Mutations in a nanobody modelled against FliJ

The starting design is a 122-residue nanobody that lies along a helical face of the bacterial flagellar protein FliJ. All structures and binding outcomes are predictions from modelled interfaces, not measurements.

Target: MSKLDELKKRERELLYQLEDNGKEKYRTKELIETFEGYDRASHRYQNDLWEAAYQSRYAGQLEETLLQRNQLKNQILENLSYRMDDLKKEKFRLEGDLDAVYYERRKELEREEEKRHGH

Starting design: QVQLVESGGGLVQAGGSLRLSCAASGSTISGYAIGWYRQAPGKQRELVAVIDPDGDTMYADSVEGRSTISSDNAKNTVYLQLSSLKPEDTAVYYCNARVYVGGIPTEENRYWGQGTQVTVSS

Folding the sequences together gives this model.
Amino acid sequence: MSKLDELKKRERELLYQLEDNGKEKYRTKELIETFEGYDRASHRYQNDLWEAAYQSRYAGQLEETLLQRNQLKNQILENLSYRMDDLKKEKFRLEGDLDAVYYERRKELEREEEKRHGH
Amino acid sequence: QVQLVESGGGLVQAGGSLRLSCAASGSTISGYAIGWYRQAPGKQRELVAVIDPDGDTMYADSVEGRSTISSDNAKNTVYLQLSSLKPEDTAVYYCNARVYVGGIPTEENRYWGQGTQVTVSS
């Protein structure tokens, strides 16, 4: 396999990874928006439930349960935020790698041009 | 086709600051991802910072915390602010514009400026 063929293969691999990265970014952003929608609706329900029960013998248990749900919510949003950051860093790396492939391709074409005109 | 012209380079003392400009003409910069690259003598060209069409920014580790990329669409210009400059920042700085097709840049839609020299003296 020639040097140019190897570089073309690497280019295709990087472009495929960039496409996959874009799809994952879209899916992650869509999931964040969906979860935030559910969270807003759930917050209203939690307030209604607390208003109904805060003077009952179950108030302590309910408070603990609502706290645990809030902690889990925060963990989910934090994980999705980390995923978005990871995808941005991956895109940055992939774009740099792609530039390096194009640079090497230009150098290899210059070497082949010199061989054809070498006297 | 978009044409790019870099400016704002020069000689600066270590610890100083510069603002590089990438002025575009022939087309608006909306829809392009704009990146700044640099190449020191004898070294491989490296990506320094990028701003996507949606305003997201990313930075190389070597300049994170001391650089800011921004755009002014009314002036059709992207800026790279560099601060706390070090001698290892000495390089020719290039701006680059690319179109994303389905989130993927292609070689045919890559446009480069001529570069602006940044020299940082100790």

Numbering is sequential along each chain, without an antibody scheme. The nanobody's L47, V50, M58 and A60 gather around target F92, while its Y37 and R45 meet target D99. CDR2 aspartates pair with target lysines, and CDR3 spans target L15, L18, E95 and Y102. All mutations are in the nanobody, and each mutant is made from and compared with the current lead, initially this design.

(1) D56S+R110K. In CDR2, D56 forms salt bridges with target K25 and K88; in CDR3, R110 pairs with target D99 and rests against target Y102. The pair is predicted to be harmless but no improvement, and is not kept. S56 only grazes K88, while K110 retains the D99 bridge without the Y102 contact. Nanobody L47 gains target G96, which may offset some of the loss.

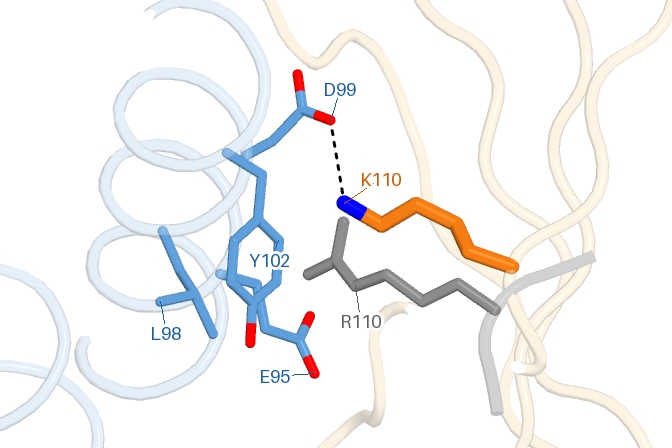
R110K near target E95, L98, D99 and Y102, with the old side chain gray, the new one orange and target residues blue. Only one of the repeated predictions is pictured each time, with dashes for its possible hydrogen bonds; the text follows the consensus of the predictions, so the two can differ.

(2) Y100T. This CDR3 tyrosine lies against target K91 and E95 and hydrogen-bonds to the latter. The modelled interaction stays about as strong, and the lead is unchanged. The mutant cannot be placed reliably, so how it tolerates the much smaller threonine is unclear.

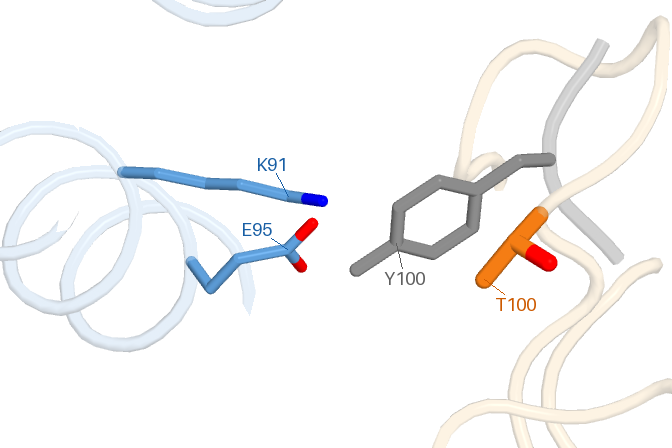
Y100T with target K91 and E95.

(3) E107D. E107, in CDR3, touches target Y102 and forms a salt bridge with target R105. By the score, the mutant is level with the lead, which stays. Aspartate preserves the charge on a shorter side chain, but the pose is too uncertain to show whether the bridge survives.

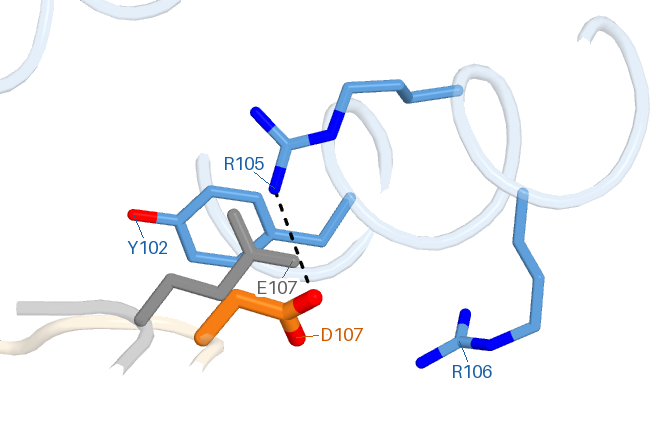
E107D beside target Y102, R105 and R106.

(4) M58E+I104D. M58, in CDR2, contacts target K88, K89 and F92, and I104, in CDR3, contacts target L15. Predicted binding hardly changes, and neither mutation is retained. E58 keeps F92 and forms a salt bridge with K88, whereas D104 has no lasting partner. Nanobody D52 and D56 lose their bridges to target K91 and K25, but nanobody R45 gains target Y103. Gains and losses may cancel.

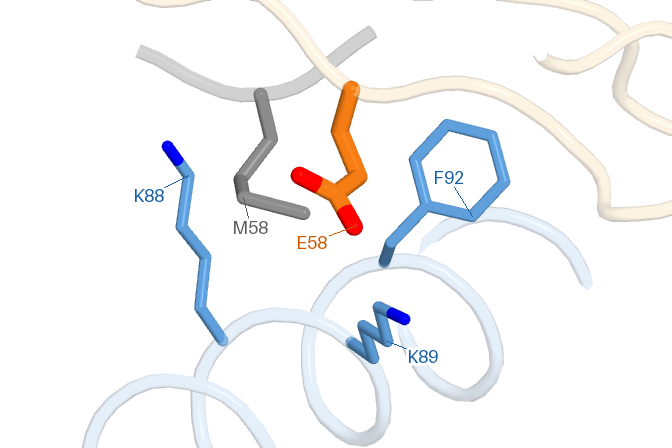
M58E with target K88, K89 and F92.

(5) D56V+R110I. Hydrophobic side chains replace D56, the partner of target K25 and K88, and R110, which meets target D99 and Y102. The modelled interaction gets weaker, and the mutant is dropped. No dependable pose emerges. Removing charge pairing at both sites may be costly, but the effects cannot be separated.

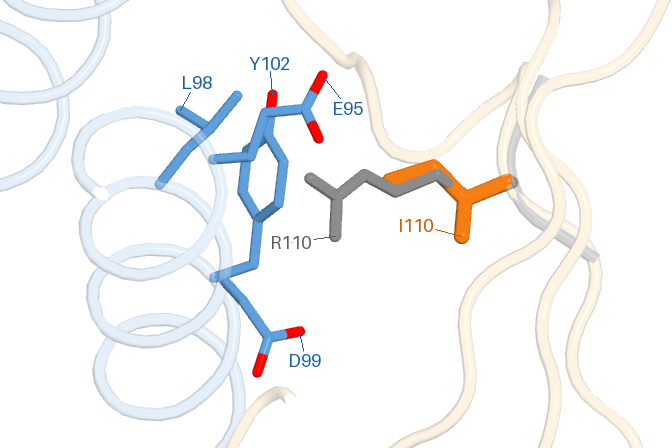
R110I, laid onto the earlier design's pose, with target E95, L98, D99 and Y102.

(6) M58Q. The methionine touching target K88, K89 and F92 becomes glutamine. This is predicted to be helpful, and the mutant becomes the lead. Q58 holds K88 and F92 but releases K89. In the framework, Q39 gains a hydrogen bond to target Y103, and L47 reaches target G96. A long polar side chain plausibly suits a site where lysine borders an aromatic ring, although the benefit could come from the framework contacts.

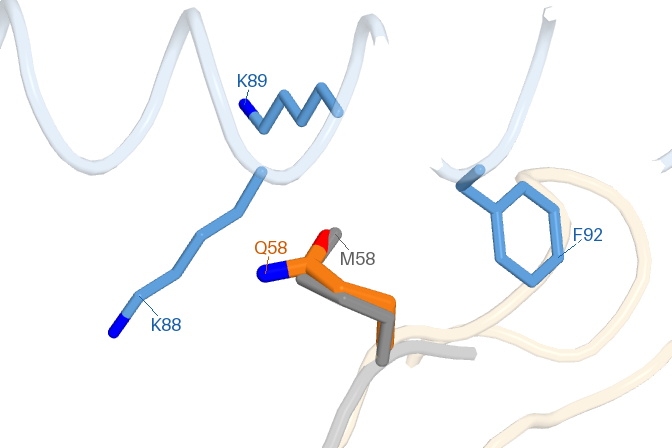
M58Q beside target K88, K89 and F92.

(7) P105T. In the current lead, this CDR3 proline sits against target L15 and L18. The mutant is inferior by the score and is set aside. Its placement is uncertain, but threonine lacks the ring that restrains the backbone and may leave the loop less well shaped.

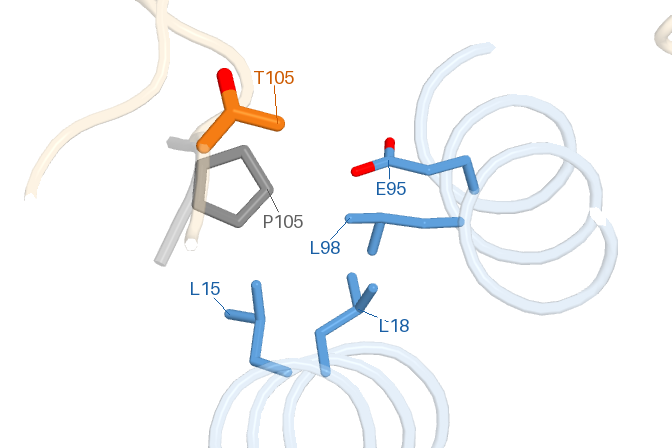
P105T among target L15, L18, E95 and L98.

(8) D56E. At this stage, D56 forms a salt bridge with target K88 alone. The mutation is predicted to be harmful and is not kept. There is no trustworthy pose to inspect. Since the charge is unchanged and serine is tolerated in mutant 1, the added length may be the problem.

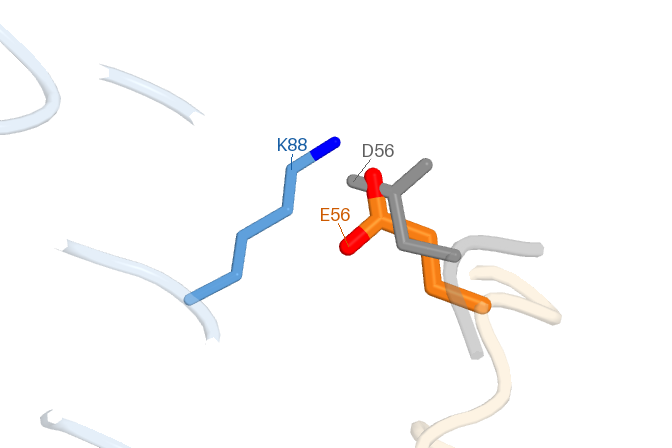
D56E with target K88.

(9) P105G. Glycine replaces the proline that meets target L15 and L18. The modelled interaction weakens, so P105 stays. G105 only brushes target L98 and Y102; nanobody I104 picks up L18, and nanobody L47 loses target G96. As with threonine, the likely cost is the loss of a rigid, nonpolar ring.

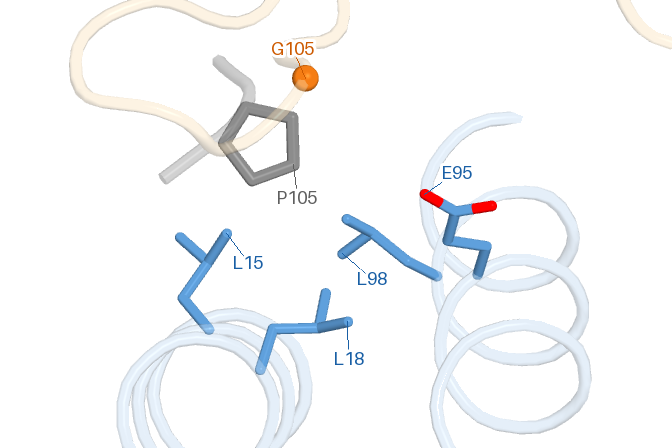
P105G near target L15, L18, E95 and L98.

(10) D52L. This CDR2 aspartate pairs with target K91. By the score, the mutant is inferior, and the lead stands. L52 makes no persistent contact. Nanobody Y100 loses its hydrogen bond to target E95, and the bridge to target D99 passes from nanobody R45 to R98. Mutant 4 loses the K91 bridge with no net penalty, so the cause may be this wider rearrangement or a leucine in polar surroundings.

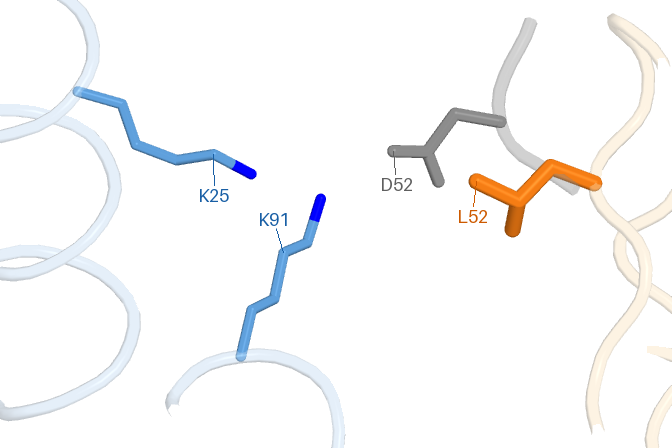
D52L with target K25 and K91.

(11) D56Q+P105L. D56 pairs with target K88, and P105 lies against target L15 and L18. The modelled interaction gets much weaker, and both mutations are discarded. The pose is unresolved. The result fits the earlier costs of lengthening residue 56 and removing the proline, though each mutation's share is unknown.

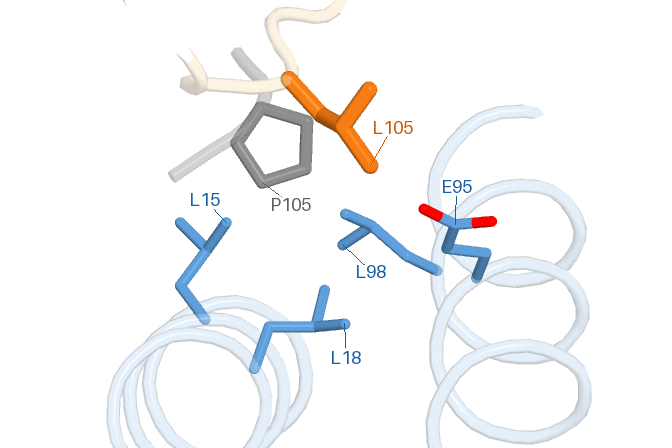
P105L among target L15, L18, E95 and L98.

(12) G103F+R110I. In CDR3, G103 makes only faint contact with target E19, and R110 now touches just target Y102. This mutant is far superior by the score and becomes the lead. F103 lies over target G22 and K23, and I110 keeps Y102. Nanobody I104 gains target L18 as P105 releases it, and nanobody D52 loses its bridge to target K91. Glycine has no side chain, so G22 probably leaves room for an aromatic ring against the helix. That makes F103 a plausible contributor, but neither mutation is tested alone.

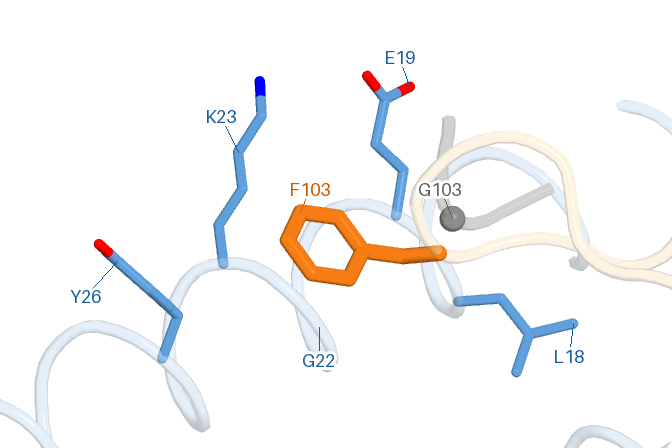
G103F with target L18, E19, G22, K23 and Y26.

(13) G31D. G31, in CDR1, has no consistent contact with the target. The change is predicted to be harmless, with no benefit, and is not carried forward. D31 also finds no partner, which probably explains the lack of effect.

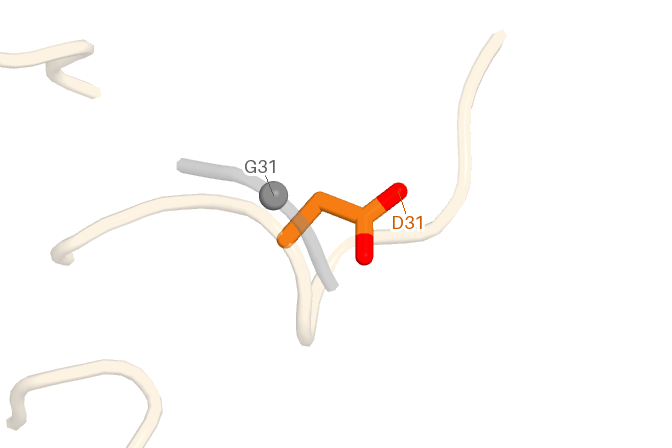
G31D, with no target residue close enough to be drawn.

(14) R98K+I104V. In CDR3, R98 forms a salt bridge with target E95, and I104 now contacts target L15, L18 and E19. The modelled interaction gets stronger, making this the new lead. K98 and V104 keep the same partners, so the contacts do not explain the gain. The slightly smaller side chains may fit better, but neither can be credited separately.

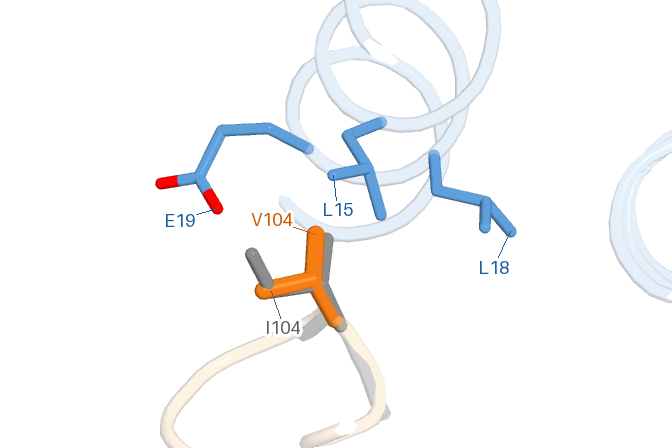
I104V beside target L15, L18 and E19.

(15) Y100R+F103G. Y100 touches target K91 and hydrogen-bonds to target E95, while F103 covers target E19, G22 and K23. The pair is predicted to be very harmful and is rejected. Neither new residue holds a contact. Nanobody K98 loses its bridge to E95 and P105 loses target L98, while new bridges to target K91 and R106 fail to compensate. Losing the ring over G22 would fit mutant 12, but placing arginine near K91 could also matter.

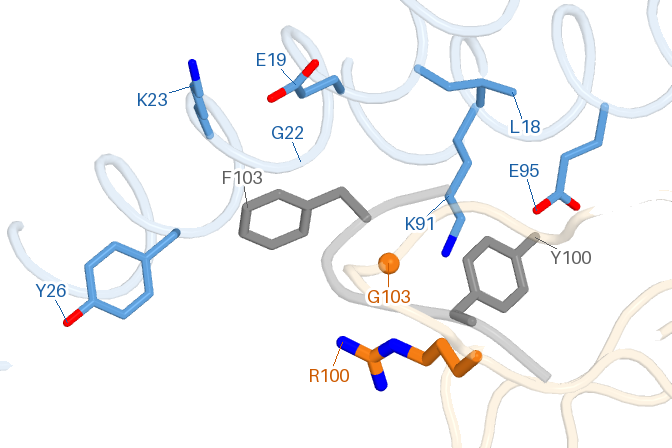
F103G and Y100R with target L18, E19, G22, K23, Y26, K91 and E95.

The best design overall is mutant 14, which carries M58Q+R98K+G103F+I104V+R110I. It has a confidently modelled interface and is far superior to the starting design by the score.

Final design: QVQLVESGGGLVQAGGSLRLSCAASGSTISGYAIGWYRQAPGKQRELVAVIDPDGDTQYADSVEGRSTISSDNAKNTVYLQLSSLKPEDTAVYYCNAKVYVGFVPTEENIYWGQGTQVTVSS

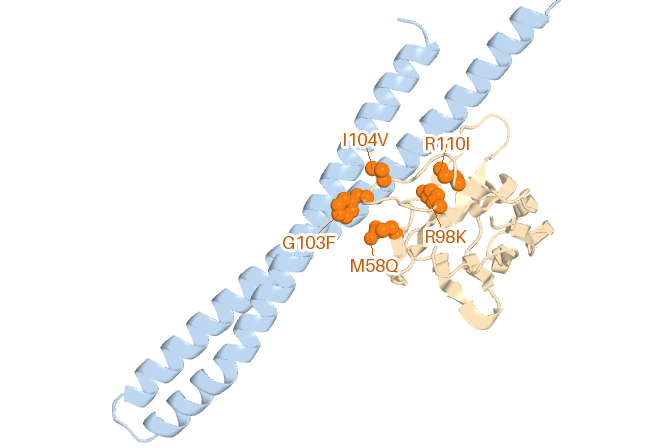
The final complex, with the target pale blue, the nanobody pale orange and side chains that differ from the start as orange spheres.

Against this face of FliJ, the predictions favor nonpolar coverage supported by well-placed charges. In CDR3, they favor an aromatic residue at 103 over target G22 and K23, a small branched hydrophobe at 104 against target L15 and L18, and proline at 105. Isoleucine at 110 can cover target Y102, although the support for 103, 104 and 110 comes from paired mutations. Nanobody L47, V50 and A60 surround target F92, and glutamine is preferred to methionine at 58.

The favored polar contacts link nanobody K98 and Y100 to target E95, R45 to target D99, Q39 to target Y103, D56 to target K88, and E107 to target R105. The predictions argue against replacing nanobody P105, lengthening residue 56, placing leucine at 52, or giving up both aromatic rings at 100 and 103. Adding charge at 31, away from the interface, brings no predicted gain.